# A nanobody interface with a Clostridium DUF1659 domain-containing protein

Target sequence: MATSILSNNSMIIKYKTGTNEKGDDIFNSQRFSDVRLDISDDDFYAVGKALAGLMSSDAVSIRKQHDYLVEDI

Starting nanobody (VHH) sequence: ELQLVESGGGLVQAGGSLTVSCAASGFTLGDYLMGWSRQAPGKERELVAYILSDGYTGYEDTVKGRFTISRDNAKNTLYLQMNSLKPEDTAMYYCARGLSFATGSYYWGQGTQVTVSG

A model of the two together, with the target as the first chain:
């Protein structure tokens, strides 16, 4: 019998850094793993916006990524 | 007056260690989201590490396991201990203060240069 165990909660903050020669937007992302597993979506968003502010940037998106370990029990 | 003064930067060989400090004045450091940002020549500023007011810490993935953010509330000072330094870590390192989730007045110091040769 197998089960999934939430093993990591990552925050990915995407922000615009400029445009290329063709006028397309250029984006960078930063990833912070080991965000609290029991954090609410409201708190997750508020932290992501605050971290973007510490980079003097506005986030274009704040993404949650969950990683699961699948084990045989 | 609010001030953040970084110190402790310098030249270090790859694989070495360095600790940078940020002395805060005009506010109680432990009441705020604090962080270390860095900017290398020709690159965008990035957040390296943060510490929440309750003491929870987080790290950008490229420094996780090598860098440690900490604070000493009695000295009103923020620290970044950097181990296993790589040439890619060369940058100006800035102490940063955030505010509550509803409103942001962010403050940055003037930075301290960390140069990793090798």
């Amino acid at each position: 019998m197998a089960t999934s165990i939430l093993s990591n909660n990552s925050m990915i903050i995407k922000y615009k850094t400029g445009t290329n020669e063709k006028g397309d937007d250029i984006f960078n992302s930063q990833r912070f793993s080991d965000v609290r597993l029991d954090i609410s979506d409201d708190d997750f968003y508020a932290v992501g916006k605050a971290l973007a502010g510490l980079m003097s940037s506005d986030a274009v998106s704040i993404r949650k990524q969950h990683d699961y370990l699948v084990e045989d029990i | 007056e609010l001030q953040l003064v970084e110190s402790g930067g310098g030249l270090v060989q790859a694989g070495g260690s360095l600790t940078v400090s940020c002395a805060a004045s005009g506010f109680t450091l432990g009441d705020y989201l604090m962080g270390w940002s860095r900017q290398a020549p020709g690159k965008e500023r990035e957040l390296v590490a943060y510490i929440l007011s309750d003491g929870y810490t987080g790290y950008e993935d490229t420094v996780k396991g090598r860098f440690t953010i900490s604070r000493d509330n009695a000295k009103n000072t923020l620290y970044l201990q950097m181990n296993s330094l790589k040439p890619e870590d060369t940058a100006m390192y800035y102490c940063a203060r955030g505010l509550s989730f509803a409103t942001g007045s962010y403050y940055w110091g003037q930075g301290t240069q960390v140069t990793v040769s090798g």

The site on this DUF1659 protein spans a strand (Q30 to S33), the following loop (D34 to R36), and a helix (K49 to L54) leading into M55 and S56. The starting binder meets the strand with its framework, the loop mainly with CDR2, and the helix with framework and CDR residues. Numbering is sequential along each chain rather than by an antibody scheme, and swaps are always in the binder. All structures and outcomes here come from computational prediction, so real binding may differ.

## CDR2 and CDR3 at the target's loop and helix

The first variant combines F to P at position 101 with Y to F at position 106. F101 has no stable target contact, while Y106 rests on target G53 and L54. The variant is predicted to bind more weakly than the starting design. It cannot be placed reliably on the target, leaving the cause unclear.

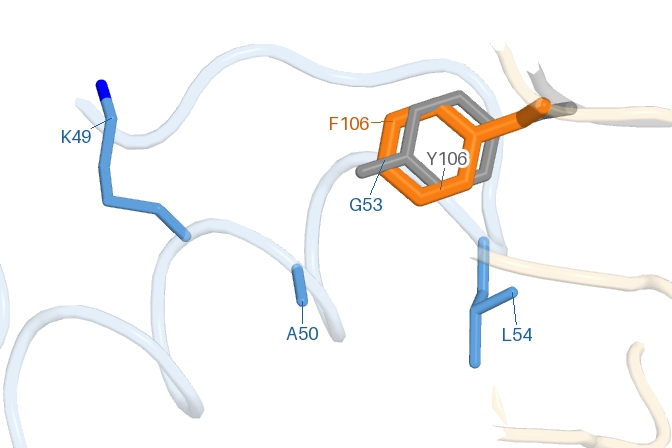
Y to F at position 106 near target K49, A50, G53 and L54, with the old side chain gray, the new one orange and target residues blue. The close-ups each come from a single predicted structure, whose polar contacts are dashed; the text goes by what most predictions agree on, which may be fewer bonds.

Next come Y to F at position 56, G to Q at 98 and G to S at 104. Y56 lies against target R36 and hydrogen bonds to the target backbone at D34 and R36; G98 grazes target L54, and G104 has no steady partner. Predicted binding is tighter, making this the current lead. F56 lies against target V35 and R36, while Q98 and S104 brush the helix. Binder E44 gains hydrogen bonds to target Y15 and N28, and binder L33 and A96 lose some helix packing. Nonpolar contact at 56 may offset the lost backbone bonds, but no swap is isolated.

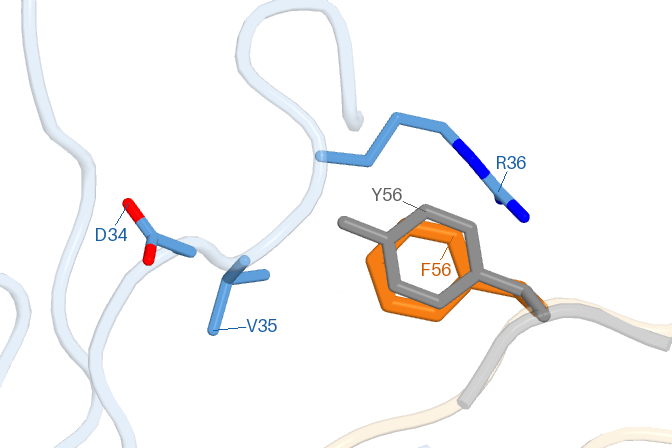
Y to F at position 56, with target D34, V35 and R36.

A to V at position 96 enlarges a residue that just reaches target L54. The variant is predicted to bind much more weakly and is dropped. No dependable complex emerges; there may be too little room for a branched side chain.

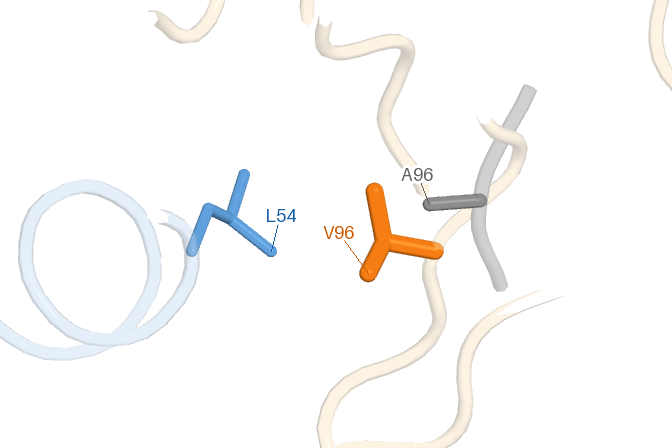
A to V at position 96, with target L54.

Another variant carries D to Y at position 54, F to H at 56 and Y to M at 106. D54 forms a salt bridge with target R36, and F56 contacts target V35 and R36. Y106 now covers target A50, G53 and L54 and hydrogen bonds to the A50 backbone. Predicted binding weakens, so the current lead stays. The binder shifts: Y54 meets target R36 without a salt bridge, H56 only skims the target, and M106 loses target A50. Lost polar interactions may outweigh the new contacts along the helix.

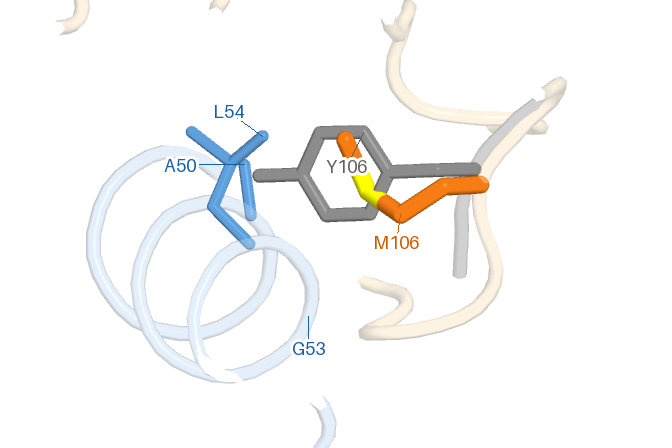
Y to M at position 106, with target A50, G53 and L54 and the old binder overlaid on the new pose.

T to I at position 57 alters a CDR2 residue with no lasting target contact. This variant is predicted to bind more tightly and becomes the current lead. I57 has no steady partner either. Binder R45 gains a hydrogen bond to the target L54 backbone, and binder E44 trades target Y15 and N28 for S56. The effect appears indirect, and local contacts do not explain it.

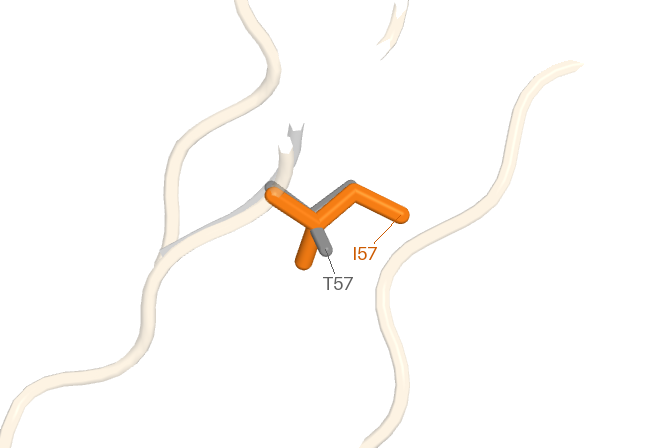
T to I at position 57, with no target residue near enough to draw.

D to T at position 54, F to Y at 56 and Y to L at 59 replace both partners of target R36 and a tyrosine that skims target R31 to S33. Predicted binding is essentially unchanged, and the swaps are not kept. The salt bridge goes, Y56 retains target R36, and L59 stays peripheral. A new hydrogen bond from binder K64 to the target S33 backbone may compensate.

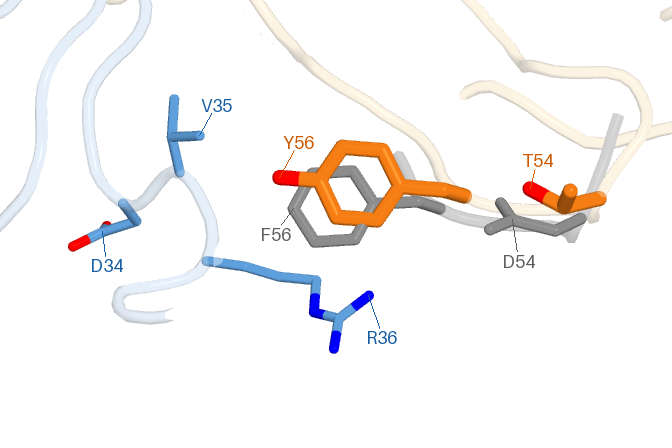
F to Y at position 56 and D to T at 54, with target D34, V35 and R36.

In CDR3, Q to L at position 98, T to Y at 103 and S to Y at 104 replace residues that lightly touch the helix around target A50. The variant is predicted to bind more weakly and is set aside. Binder L98, F101 and Y104 now press against target A50, while Y103 finds no stable partner. The added contact does not explain the decline.

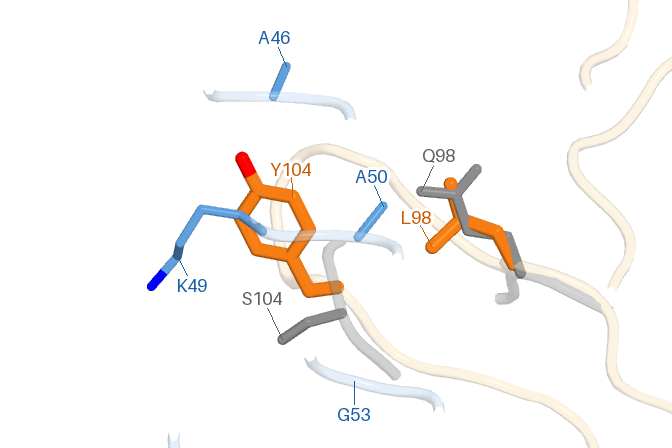
S to Y at position 104 and Q to L at 98, with target A46, K49, A50 and G53.

## The nonpolar surface around target F32, L51 and L54

Y to L at position 50 accompanies F to D at 56 and Y to A at 59. Y50 sits against target F32 and L51, F56 meets the target loop, and Y59 grazes the strand. Predicted binding is far weaker than for the current lead. The binder's placement becomes uncertain, plausibly because so much aromatic surface is removed.

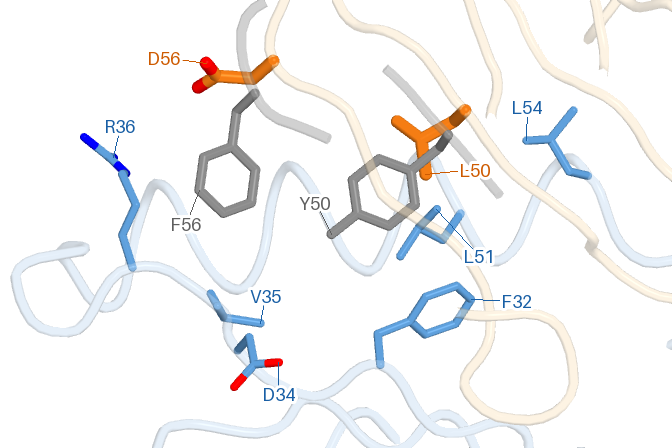
Y to L at position 50 and F to D at 56, with target residues including F32, V35, R36 and L51.

The next variant pairs L to I at position 33 with F to W at 56. L33 brushes target A50, L51 and L54, and F56 rests on target V35 and R36. It is predicted to bind much more weakly than the current lead. W56 keeps the same partners, but I33 no longer reaches target L54, and binder R45 loses packing and a backbone hydrogen bond with target S56. Altered branching or extra bulk may disturb how the framework sits.

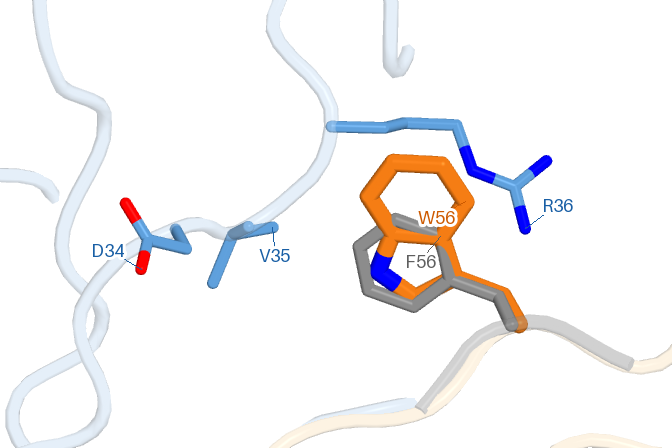
F to W at position 56, with target D34, V35 and R36.

Q to P at position 98, S to G at 104 and Y to F at 106 change two light helix contacts and the tyrosine bonded to target A50. Predicted binding falls sharply, and the current lead stands. No reliable arrangement is found. Proline and glycine could reshape CDR3, and phenylalanine lacks the bonding hydroxyl.

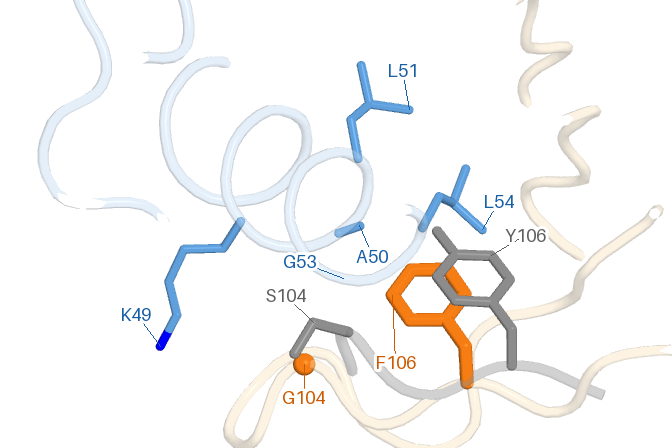
Y to F at position 106 and S to G at 104, with target K49, A50, L51, G53 and L54.

Y to H at position 50, L to K at 52 and Y to N at 106 come together. Y50 contacts target F32 and L51, L52 just reaches target V47, and Y106 covers the helix. The variant is predicted to bind far more weakly and is discarded. Its position is unresolved; these more polar side chains probably suit the nonpolar surface poorly.

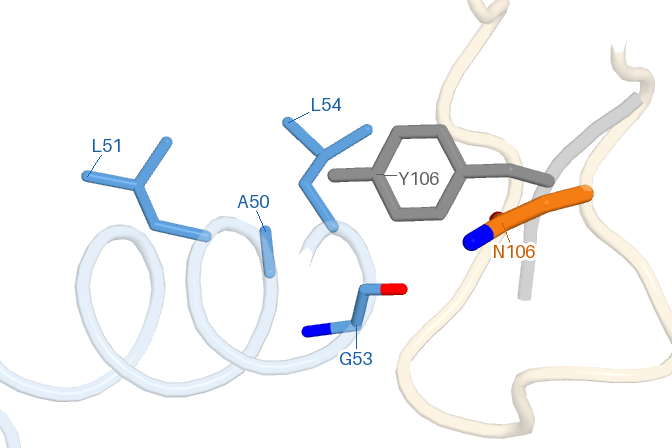
Y to N at position 106, with target A50, L51, G53 and L54 and the variant overlaid on the earlier pose.

D to L at position 54, F to Y at 56 and A to D at 96 alter both partners of target R36 and the alanine beside target L54. Much weaker binding is predicted, so none is kept. The complex cannot be modelled with confidence. Since an earlier variant tolerates Y56 and loss of the salt bridge, a charge beside target L54 is a plausible, unisolated cause.

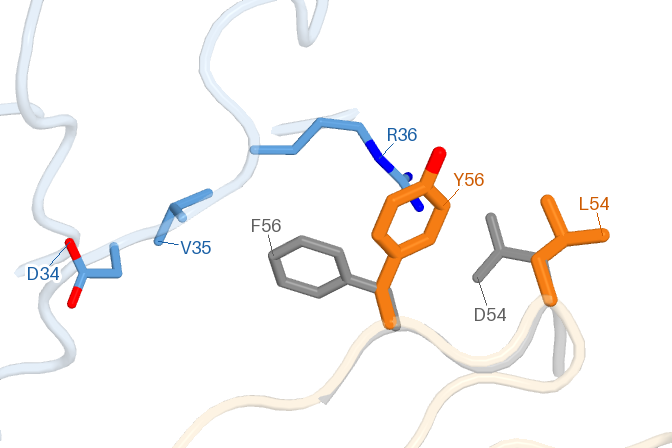
F to Y at position 56 and D to L at 54, overlaid on the earlier pose, with target D34, V35 and R36.

## The strand edge and helix face

Y to M at position 59 joins F to P at 101. Y59 skims target R31 to S33, and F101 has no steady partner. The pair is predicted to bind more tightly and gives the new current lead. M59 grazes target R31 and F32, P101 makes no stable contact, and binder R45 loses packing against target S56. These contacts do not explain the gain. Tolerance of P101 here points toward F106 as the first variant's problem, although the backgrounds differ.

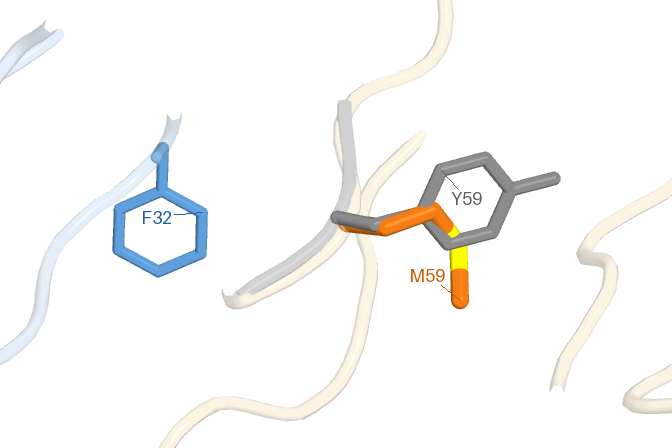
Y to M at position 59, with target F32.

D to L at position 54, Q to Y at 98 and Y to F at 106 replace the salt bridge partner of target R36 and two neighbors of target A50. Predicted binding is far weaker than for the current lead. No trustworthy placement results; losing both the charge and the hydroxyl at 106 may contribute.

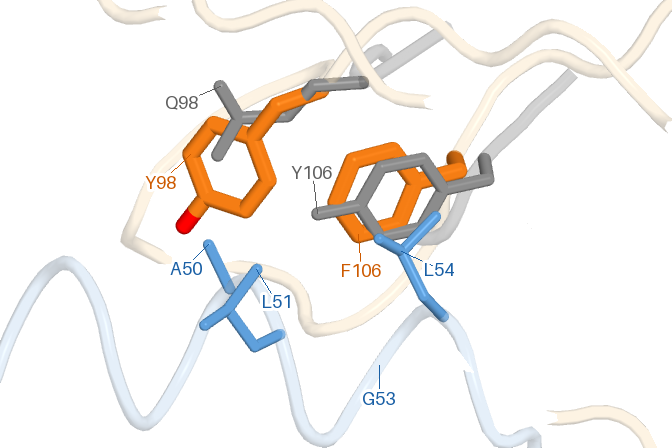
Y to F at position 106 and Q to Y at 98, with target A50, L51, G53 and L54.

Y to H at position 106 changes only the ring covering target A50, G53 and L54. The variant is predicted to bind much more weakly and is dropped. H106 keeps those contacts, including the hydrogen bond, yet binder R45 loses its bonds to the target backbone from L54 to S56. The bond at 106 thus seems insufficient alone, and tyrosine's size may help seat the framework.

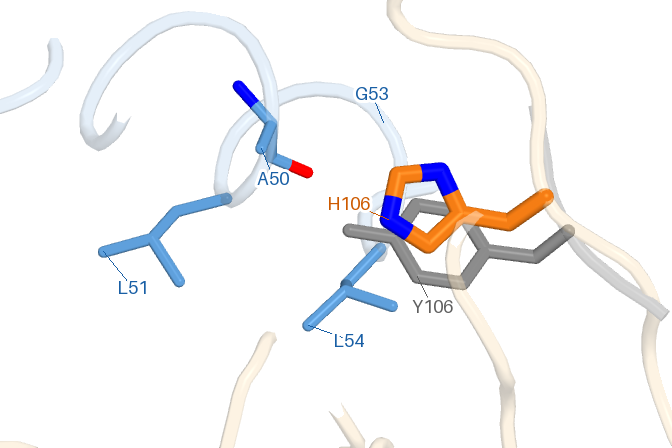
Y to H at position 106, with target A50, L51, G53 and L54.

Y to L at position 50, now alone, replaces the ring against target F32 and L51. Predicted binding weakens greatly, leaving the current lead in place. The binder has no well-defined position, suggesting that a smaller nonpolar group cannot replace the ring's reach and flat face.

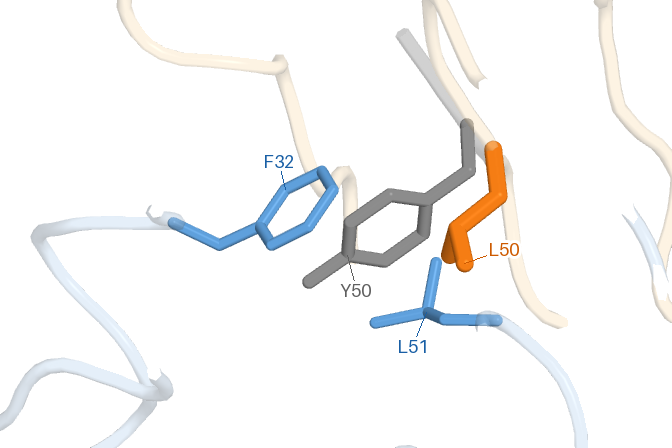
Y to L at position 50, with target F32 and L51.

D to S at position 54, F to L at 56 and Y to F at 106 alter the contacts with target V35, R36 and the helix. This variant is predicted to bind far more weakly than the current lead. S54 has no stable partner, L56 keeps only target R36, and F106 covers the helix without a hydrogen bond. Binder K64 also loses a bond to target S33. These losses probably accumulate, despite closer contact between binder L52 and target V47.

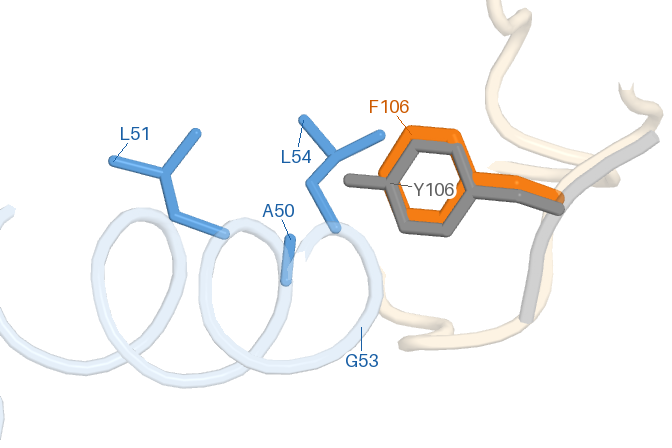
Y to F at position 106, with target A50, L51, G53 and L54.

M to Y at position 59, P to Y at 101 and Y to F at 106 change, respectively, a light strand contact, a residue without a steady partner and the tyrosine bonded to target A50. Weaker binding is predicted, and the swaps are not kept. Y59 and Y101 add little contact, and binder R45 regains packing against target S56. F106 again lacks the hydrogen bond, though undoing the earlier favorable pair could also contribute.

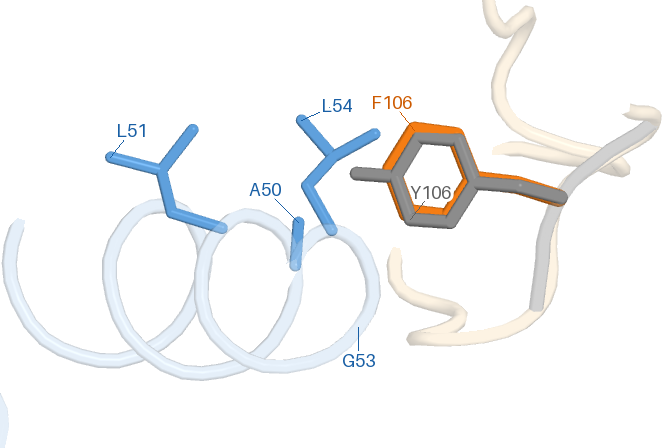
Y to F at position 106, beside target A50, L51, G53 and L54.

## What this surface wants from a binder

The best design overall is: ELQLVESGGGLVQAGGSLTVSCAASGFTLGDYLMGWSRQAPGKERELVAYILSDGFIGMEDTVKGRFTISRDNAKNTLYLQMNSLKPEDTAMYYCARQLSPATSSYYWGQGTQVTVSG

It carries F56, I57, M59, Q98, P101 and S104 and is predicted to bind much more tightly than the starting design, with moderate confidence in the modelled interface.

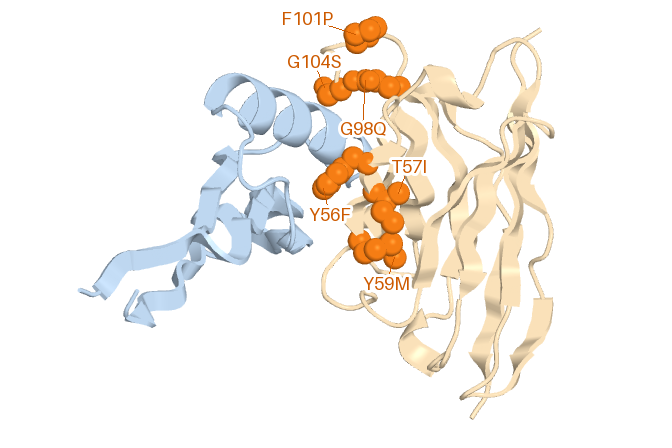
The whole final complex, with the target pale blue, the binder pale orange and side chains that differ from the start as orange spheres.

The predictions favor tyrosine at binder position 50, against target F32 and L51, and at 106, along the helix, with a small alanine at 96. Single swaps support all three. Combined swaps more tentatively favor phenylalanine at 56 and aspartate at 54 beside target R36, although the salt bridge appears dispensable in one setting. Isoleucine at 57, and methionine at 59 paired with proline at 101, are favored despite little direct contact.

Framework residues, never swapped here, carry much of the modelled interface. Binder L47 supplies a nonpolar side chain to target F32, L51, L54 and M55. Binder D61 and K64 pair with the opposite charges of target R31 and D34, and binder S37 and R45 hydrogen bond to the target backbone at the helix end.

The predictions disfavor replacing either key tyrosine or enlarging position 96 and, less certainly, adding bulky groups to CDR3 simply to gain contact.